# A minibinder for an acyl carrier protein

The target is the acyl carrier protein of Pseudoteredinibacter isoporae.

Target sequence: MGLDTVELVMWVEEEFDISLSDDEASVVLTVGDLAELIANKVNEKHGKRWTYIDPLPAVIDVLVKDYGVKREKISTASRIVDDLGLD

Starting binder: SAQVRRVERLARDIAAVARRSNDDEAAIQRFIDRMKTVVDRHFTSRRARRRAAILLKRYLSAAMRHASPGQRRIMRLLFRAFLRIALRELRHQ

Structure prediction before any mutation:
């Protein structure tokens, strides 16, 4: 695991005002996994009723803008490291 | 520039701690405390801190290509600590 994923996790914590443990973050493989984890943590902390769909636009946007990923390559099944090229 | 050399030195120090620490939590924490002092003293603006984070990521990524799994774990831990120190918003009082 490289440093891009460390950055992404910290962006998520700040953007959604949640905390992610290293254990929780380590099991995330796909964009969908990350979105689902975010939704679960937001629901726990902020009392929302999110599904994975709710954080998904913001996650896609950061991958495009900050990591240079082409938007058309991003789906919920996309592997953040193996398919999208983050370290 | 002086800021670039400081970031390069910080990257070397992180790699050295990763090689020497052998999971010595106290040594790692002492280094984190020193890293906070360096950031507070020498990277005093938000722009400087963001630039330092970008450059540190570059230097550490290069070092990690040749590091053991245990060393990489410590480098990631210290990079995360740097980001928390450098990019945390500081309020005026």
């Amino acid at each position: 695991m490289g440093l891009d994923t460390v950055e992404l996790v910290m962006w998520v914590e700040e953007e959604f005002d949640i905390s992610l443990s290293d254990d929780e973050a380590s099991v995330v493989l796909t964009v969908g996994d990350l979105a689902e984890l975010i939704a679960n943590k937001v629901n726990e902390k902020h009392g929302k009723r999110w599904t994975y769909i709710d954080p998904l636009p913001a996650v896609i946007d950061v991958l495009v803008k900050d990591y240079g990923v082409k938007r058309e390559k991003i789906s919920t099944a996309s592997r953040i490291v193996d398919d999208l090229g983050l370290d | 520039s002086a800021q670039v050399r400081r970031v390069e030195r910080l990257a070397r120090d992180i790699a050295a701690v990763a090689r020497r620490s052998n999971d010595d939590e106290a040594a790692i924490q002492r280094f984190i405390d020193r890293m906070k002092t360096v950031v507070d003293r020498h990277f005093t603006s938000r722009r400087a801190r963001r630039r330092a984070a970008i450059l540190l990521k570059r230097y550490l990524s290069a070092a990690m290509r040749h590091a053991s799994p245990g060393q990489r774990r410590i480098m990631r831990l210290l990079f995360r600590a740097f980001l928390r120190i450098a990019l945390r918003e500081l309020r005026h009082q």

All structures and binding outcomes here are computed predictions, not measurements.

## The binder's third and fourth helices

What happens when phenylalanine 79 and arginine 80, both in binder helix 4, change to tyrosine? The calculation disfavors the pair. Originally, Phe79 rests against target Leu3, Val6 and Glu7, while Arg80 lies on Met10 and forms salt bridges with Glu13 and Asp22. The variant has no reliable placement, so its contacts cannot explain the setback.

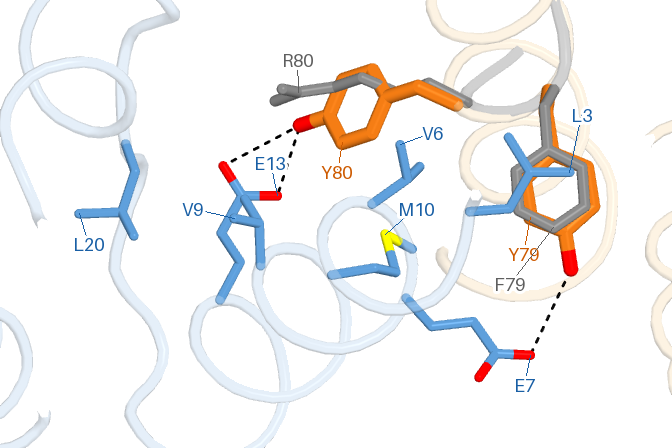
Tyrosines at binder positions 79 and 80 near target Leu3, Glu7 and Met10, with old side chains gray, new ones orange and target residues blue. Each close-up shows one of several predicted models, with close polar atoms joined by dashes; only those that persist from model to model count as bonds in the text.

Can helix 3 take leucine 60 to phenylalanine with methionine 64 to asparagine? This is predicted to be severely damaging. Both original residues touch target Leu3, and the variant finds no dependable fit. A rigid ring and a short polar amide may cover that leucine poorly.

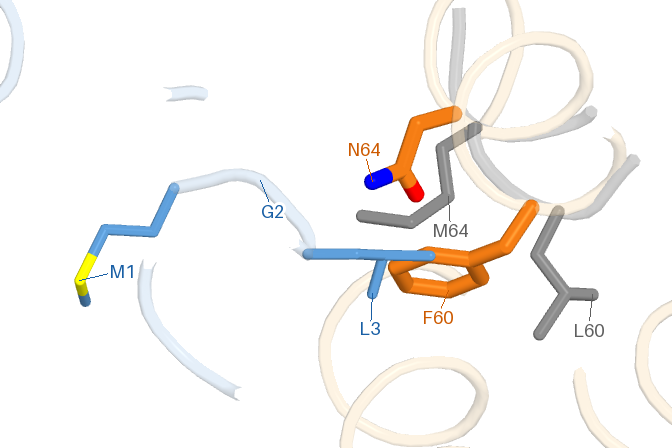
Leucine 60 to phenylalanine and methionine 64 to asparagine, overlaid on the earlier pose near target Leu3.

How does phenylalanine 79 to tyrosine fare with arginine 84 to threonine? The calculation strongly disfavors it, leaving the binding arrangement uncertain. Arg84, in helix 4, lies against target Met10 and pairs with Glu13. Threonine lacks its reach and charge, though either change could be responsible.

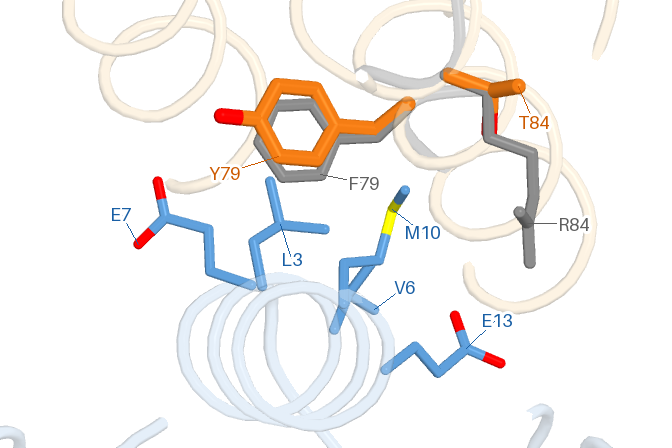
Phenylalanine 79 to tyrosine and arginine 84 to threonine, overlaid on the earlier pose near target Glu7, Met10 and Glu13.

And arginine 80 to tyrosine alone? It is predicted to be tolerated, with no clear gain, so the starting design remains the incumbent. The salt bridges go, but the ring meets target Val6, Met10 and Glu13 and hydrogen-bonds to Glu13, perhaps an even trade. The first trial's setback therefore seems to involve Tyr79, alone or in combination.

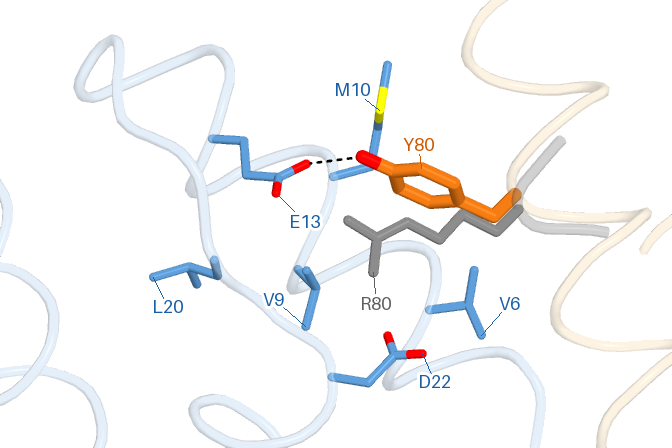
Arginine 80 to tyrosine near target Val6, Met10, Glu13 and Asp22.

## Around target Leu3, Glu7 and Met10

What about phenylalanine 79 to alanine with leucine 83 to arginine? Heavy damage is predicted, and no convincing complex emerges. Leu83, in helix 4, sits against target Glu7 and Met10. Removing the ring while putting a charge beside methionine plausibly spoils a continuous nonpolar surface.

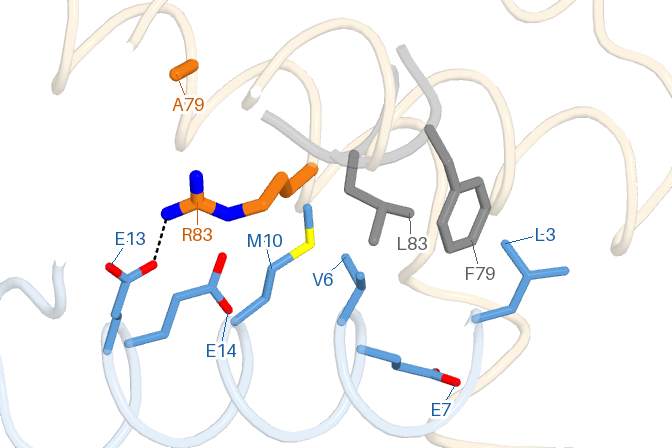
Phenylalanine 79 to alanine and leucine 83 to arginine near target Leu3, Glu7 and Met10.

Suppose lysine 57 to glutamate, in helix 3, accompanies leucine 83 to arginine? The pair is strongly disfavored by the calculation. Lys57 lies along target Leu3 and Glu7 and makes salt bridges with Asp4 and Glu7. The variant cannot be placed reliably, but repulsion from those acids is a likely contributor.

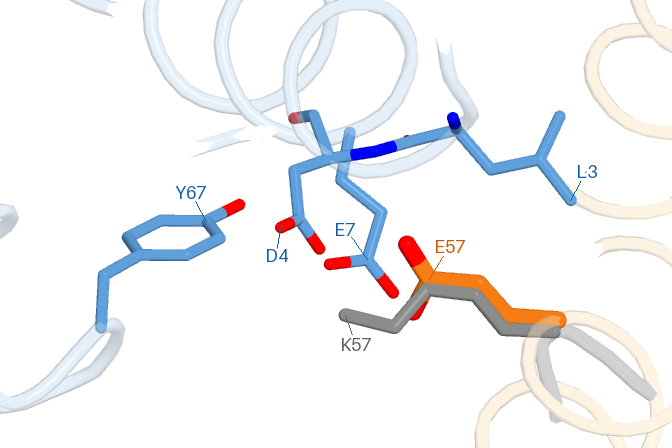
Lysine 57 to glutamate, overlaid on the earlier pose near target Asp4 and Glu7.

How do lysine 57 to serine and leucine 83 to isoleucine compare with the incumbent? They are predicted to be very damaging, with no settled position on the target. Serine cannot supply the salt bridges, and isoleucine reshapes the surface facing target Met10. Their effects cannot be separated here.

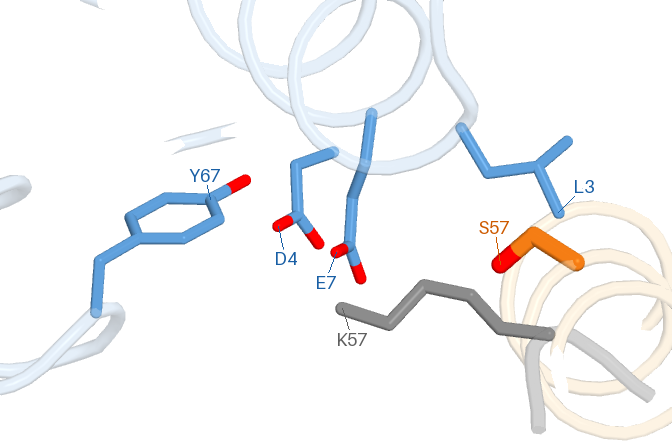
Lysine 57 to serine near target Leu3, Asp4 and Glu7.

What follows from leucine 60 to histidine with arginine 80 to proline? The calculation disfavors this sharply and yields no trustworthy complex. Histidine brings polarity to the contact with target Leu3. Proline forfeits the salt bridges and, lacking a backbone NH, may distort helix 4.

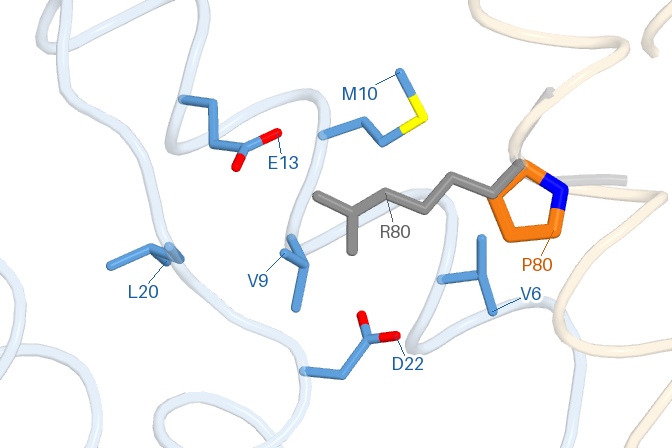
Arginine 80 to proline, overlaid on the earlier pose near target Met10, Glu13 and Asp22.

What does leucine 60 to tyrosine do by itself? This single change is predicted to be highly damaging. Leucine's contact with target Leu3 gives way to an uncertain arrangement. Since phenylalanine and histidine also appear in disfavored variants, rings may fit this position badly.

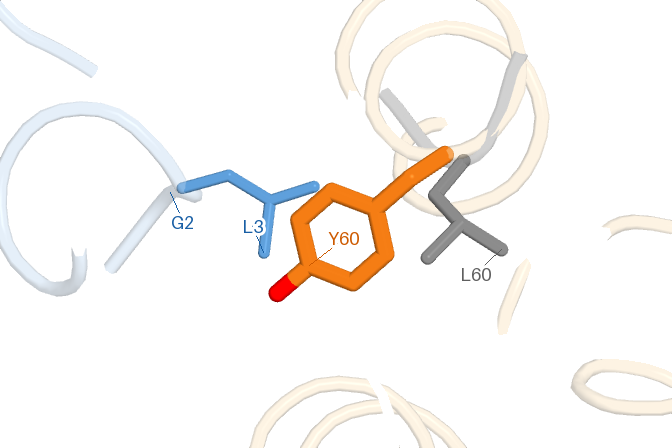
Leucine 60 to tyrosine, overlaid on the earlier pose near target Gly2 and Leu3.

## Helix 3 and its partners in helix 4

What if alanine 53 and serine 61, in helix 3, both change to glutamine? The calculation favors the pair, which becomes the incumbent. Ala53 has no lasting contact, and Ser61 only grazes target Leu3. Now Gln53 hydrogen-bonds to target Glu7, while Gln61 rests on Leu3 and hydrogen-bonds to Asp87. Longer polar side chains apparently bring these acids within reach.

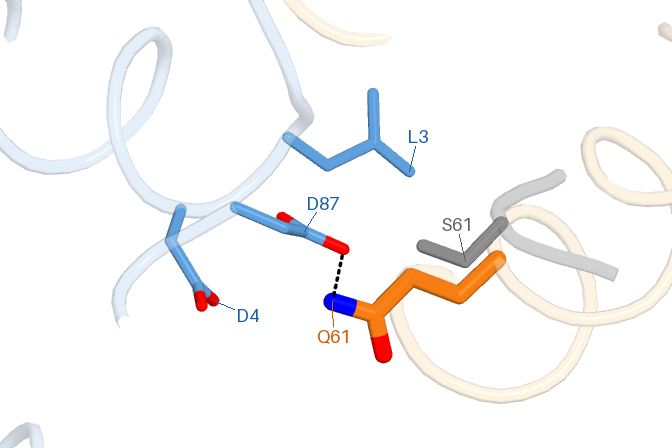
Serine 61 to glutamine near target Leu3, Asp4 and Asp87.

Can this incumbent accept lysine 57 to aspartate with arginine 80 to histidine? The predicted damage is large, and the binder's placement becomes doubtful. Aspartate would face target Asp4 and Glu7 with like charge, while the mostly neutral histidine is unlikely to keep arginine's salt bridge to Asp22.

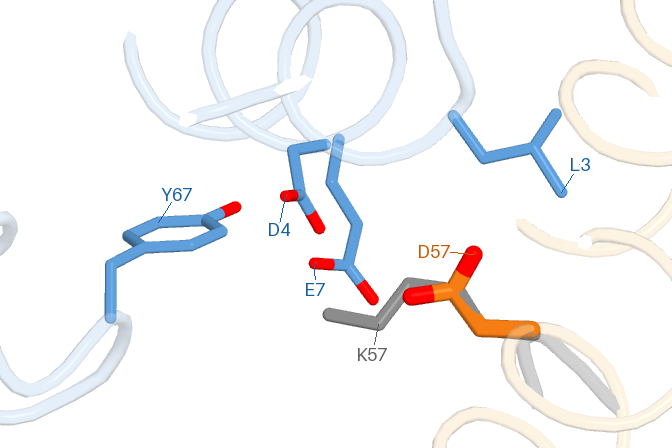
Lysine 57 to aspartate, overlaid on the earlier pose near target Asp4 and Glu7.

What comes of glutamine 61 to arginine with phenylalanine 79 to tyrosine? Together they are predicted to be advantageous, and both are kept. Arg61 exchanges glutamine's contacts for salt bridges with target Asp4 and Asp87. Tyr79 retains the ring's packing and adds a hydrogen bond to Glu7, although binder Arg84 leaves target Met10. Given its earlier trials, Tyr79 may depend on its neighbors, and neither change earns the credit alone.

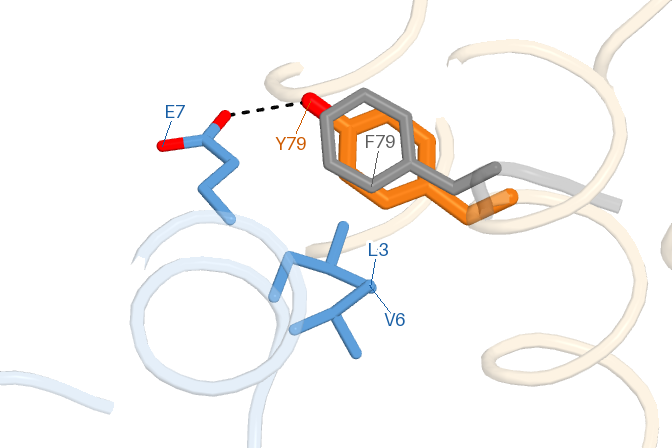
Phenylalanine 79 to tyrosine near target Leu3, Val6 and Glu7.

How about arginine 61 to serine with arginine 80 to lysine? These changes are disfavored by the calculation. Ser61 loses the salt bridges and merely brushes target Leu3. Lys80 stays on Val6 and Met10 but pairs with Glu13 instead of Asp22, and binder Leu83 slips off Glu7. The lost charge at 61 is a plausible cause.

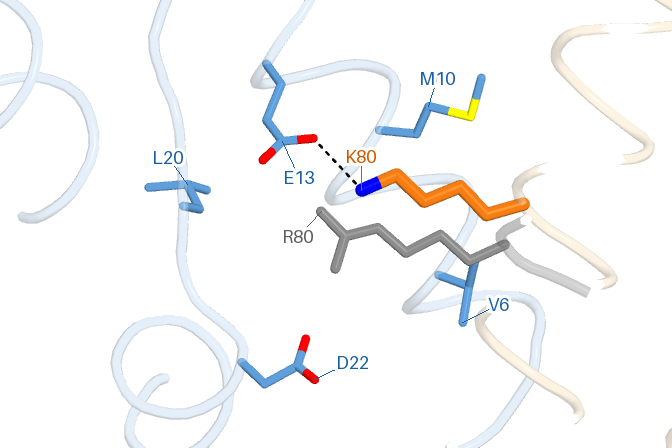
Arginine 80 to lysine near target Met10, Glu13 and Asp22.

Where does leucine 60 to isoleucine lead, combined with arginine 76 to tyrosine in helix 4? It leads to a variant predicted to be badly damaged. Ile60 still touches target Leu3. Tyr76 keeps arginine's packing and backbone hydrogen bond with target Met1, but trades Val6 for Gly2 and Leu3. Binder Tyr79 also leaves Val6, while Arg84 regains Met10. Uncovering Val6 may matter, though the contacts hardly explain so large a drop.

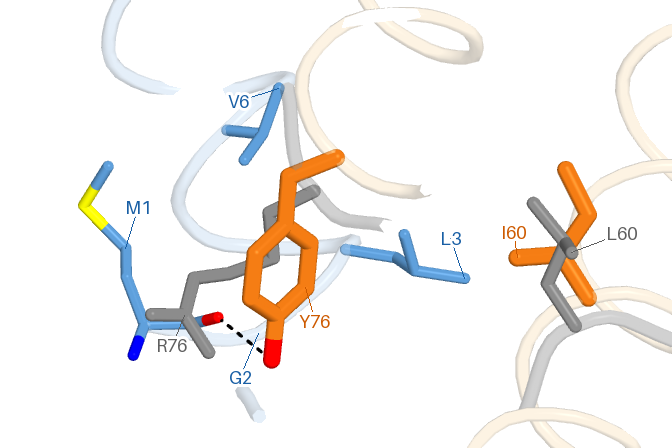
Arginine 76 to tyrosine and leucine 60 to isoleucine near target Met1, Leu3 and Val6.

## Along helix 4

What is the effect of tyrosine 79 to isoleucine with leucine 83 to lysine? The calculation weighs heavily against it and gives no reliable arrangement. Isoleucine lacks both the broad ring and the hydroxyl that bonds to target Glu7, and lysine's charge may be unwelcome beside Met10.

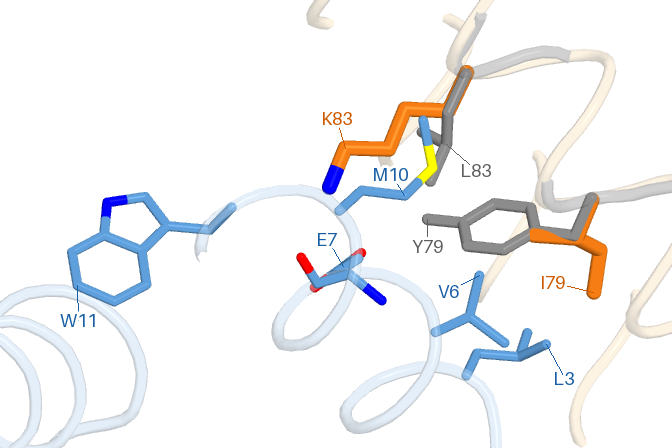
Tyrosine 79 to isoleucine and leucine 83 to lysine, overlaid on the earlier pose near target Glu7 and Met10.

And lysine 57 to leucine with tyrosine 79 to glutamine? Severe damage is predicted here too, with the fit unresolved. Leucine could cover target Leu3 but cannot pair with Asp4 or Glu7. Glutamine could hydrogen-bond but offers little nonpolar surface. Each probably does only part of its predecessor's job.

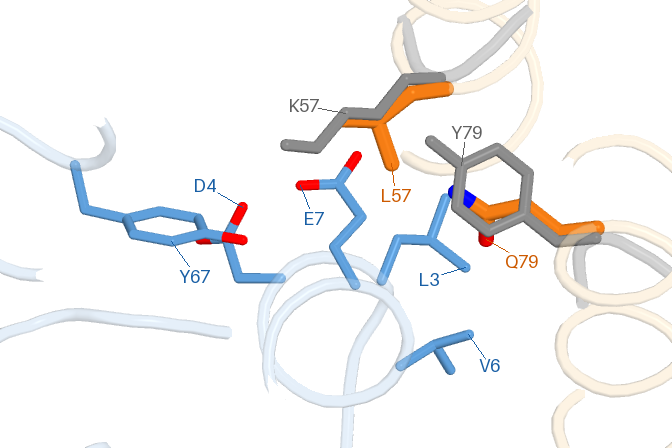
Lysine 57 to leucine and tyrosine 79 to glutamine, overlaid on the earlier pose near target Leu3, Asp4 and Glu7.

How does arginine 80 to tyrosine behave alongside methionine 75 to isoleucine, also in helix 4? The pair is favored by the calculation and carried forward. Tyr80 stays on target Val6 and Met10, replacing the Asp22 salt bridge with a hydrogen bond to Glu13. Neither residue at 75 makes steady target contact, and binder Leu60 and Met64 withdraw from Leu3. Tyr80 was neutral earlier, so the gain may reflect its new surroundings or an indirect effect of Ile75.

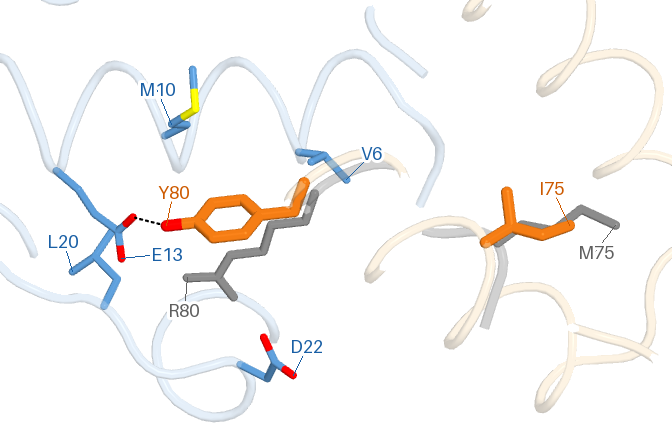
Arginine 80 to tyrosine and methionine 75 to isoleucine, with target Val6, Met10 and Glu13.

What does leucine 83 to isoleucine do alone? It is strongly disfavored by the calculation. Ile83 keeps target Met10 but loses Glu7, and binder Arg91 gains contact with Glu14. Branching next to the backbone may suit this helical site poorly. Leucine's shape seems important, since every variant replacing it fares badly.

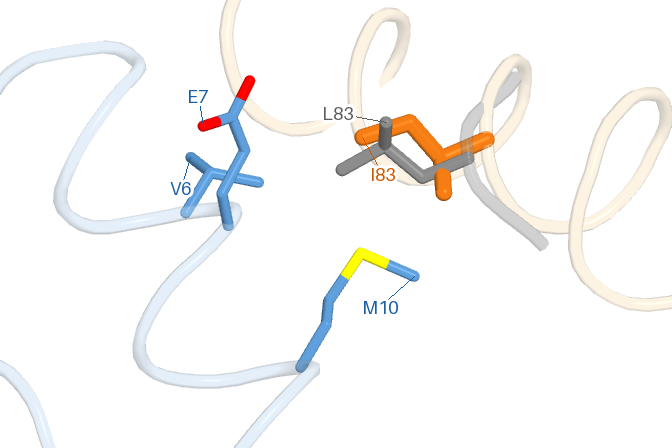
Leucine 83 to isoleucine near target Val6, Glu7 and Met10.

## The loop beyond helix 4

What happens with glutamate 89 to arginine, in the binder's loop? The change is predicted to be advantageous and joins the incumbent. Glu89 scarcely reaches target Glu14, whereas Arg89 makes a backbone hydrogen bond with Glu14 and a salt bridge with Glu15. Reversing the charge probably turns repulsion into attraction.

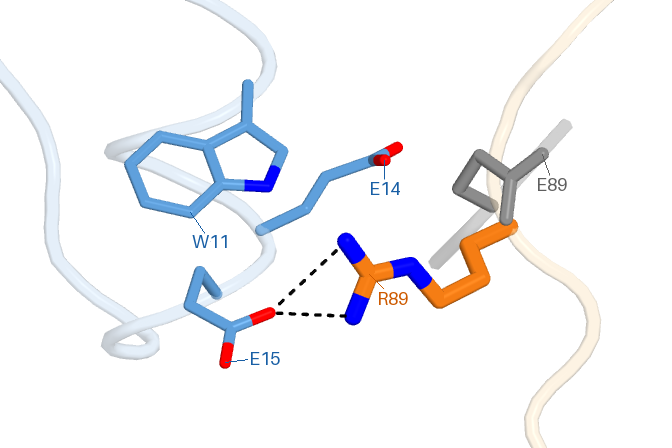
Glutamate 89 to arginine near target Trp11, Glu14 and Glu15.

## What the target asks of a binder

This design is the best overall, far ahead of the start in the calculation and with a confidently predicted interface. It carries Gln53, Arg61, Ile75, Tyr79, Tyr80 and Arg89.

Final binder: SAQVRRVERLARDIAAVARRSNDDEAAIQRFIDRMKTVVDRHFTSRRARRRAQILLKRYLRAAMRHASPGQRRIIRLLYYAFLRIALRRLRHQ

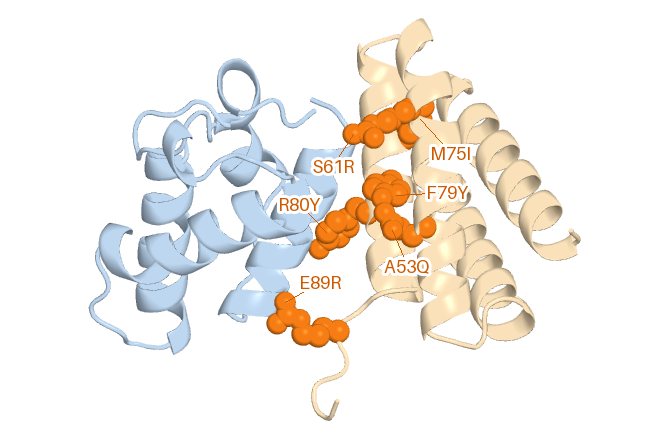
The final complex, with the target pale blue, the binder pale orange and the changed side chains as orange spheres.

The predictions favor covering the target's nonpolar Leu3, Val6 and Met10 while answering the acids around them. Binder Tyr79 and Tyr80 do both, packing with their rings and hydrogen-bonding to target Glu7 and Glu13, though their benefit appears only in combination with other changes. Position 83 prefers leucine against Glu7 and Met10, with Arg84 also resting on Met10 and Arg76 holding Met1 and Val6.

For the acids, the predictions favor long, positive or hydrogen-bonding side chains on the binder: Lys57 for target Asp4 and Glu7, Arg61 for Asp4 and Asp87, Gln53 for Glu7, and Arg89 for Glu15.

They argue against tyrosine at 60 and isoleucine at 83, each tested alone. On the weaker evidence of paired changes, they also discourage other replacements at 60, losing the positive charge at 57, removing the ring at 79, placing a charge at 83, and putting proline in helix 4.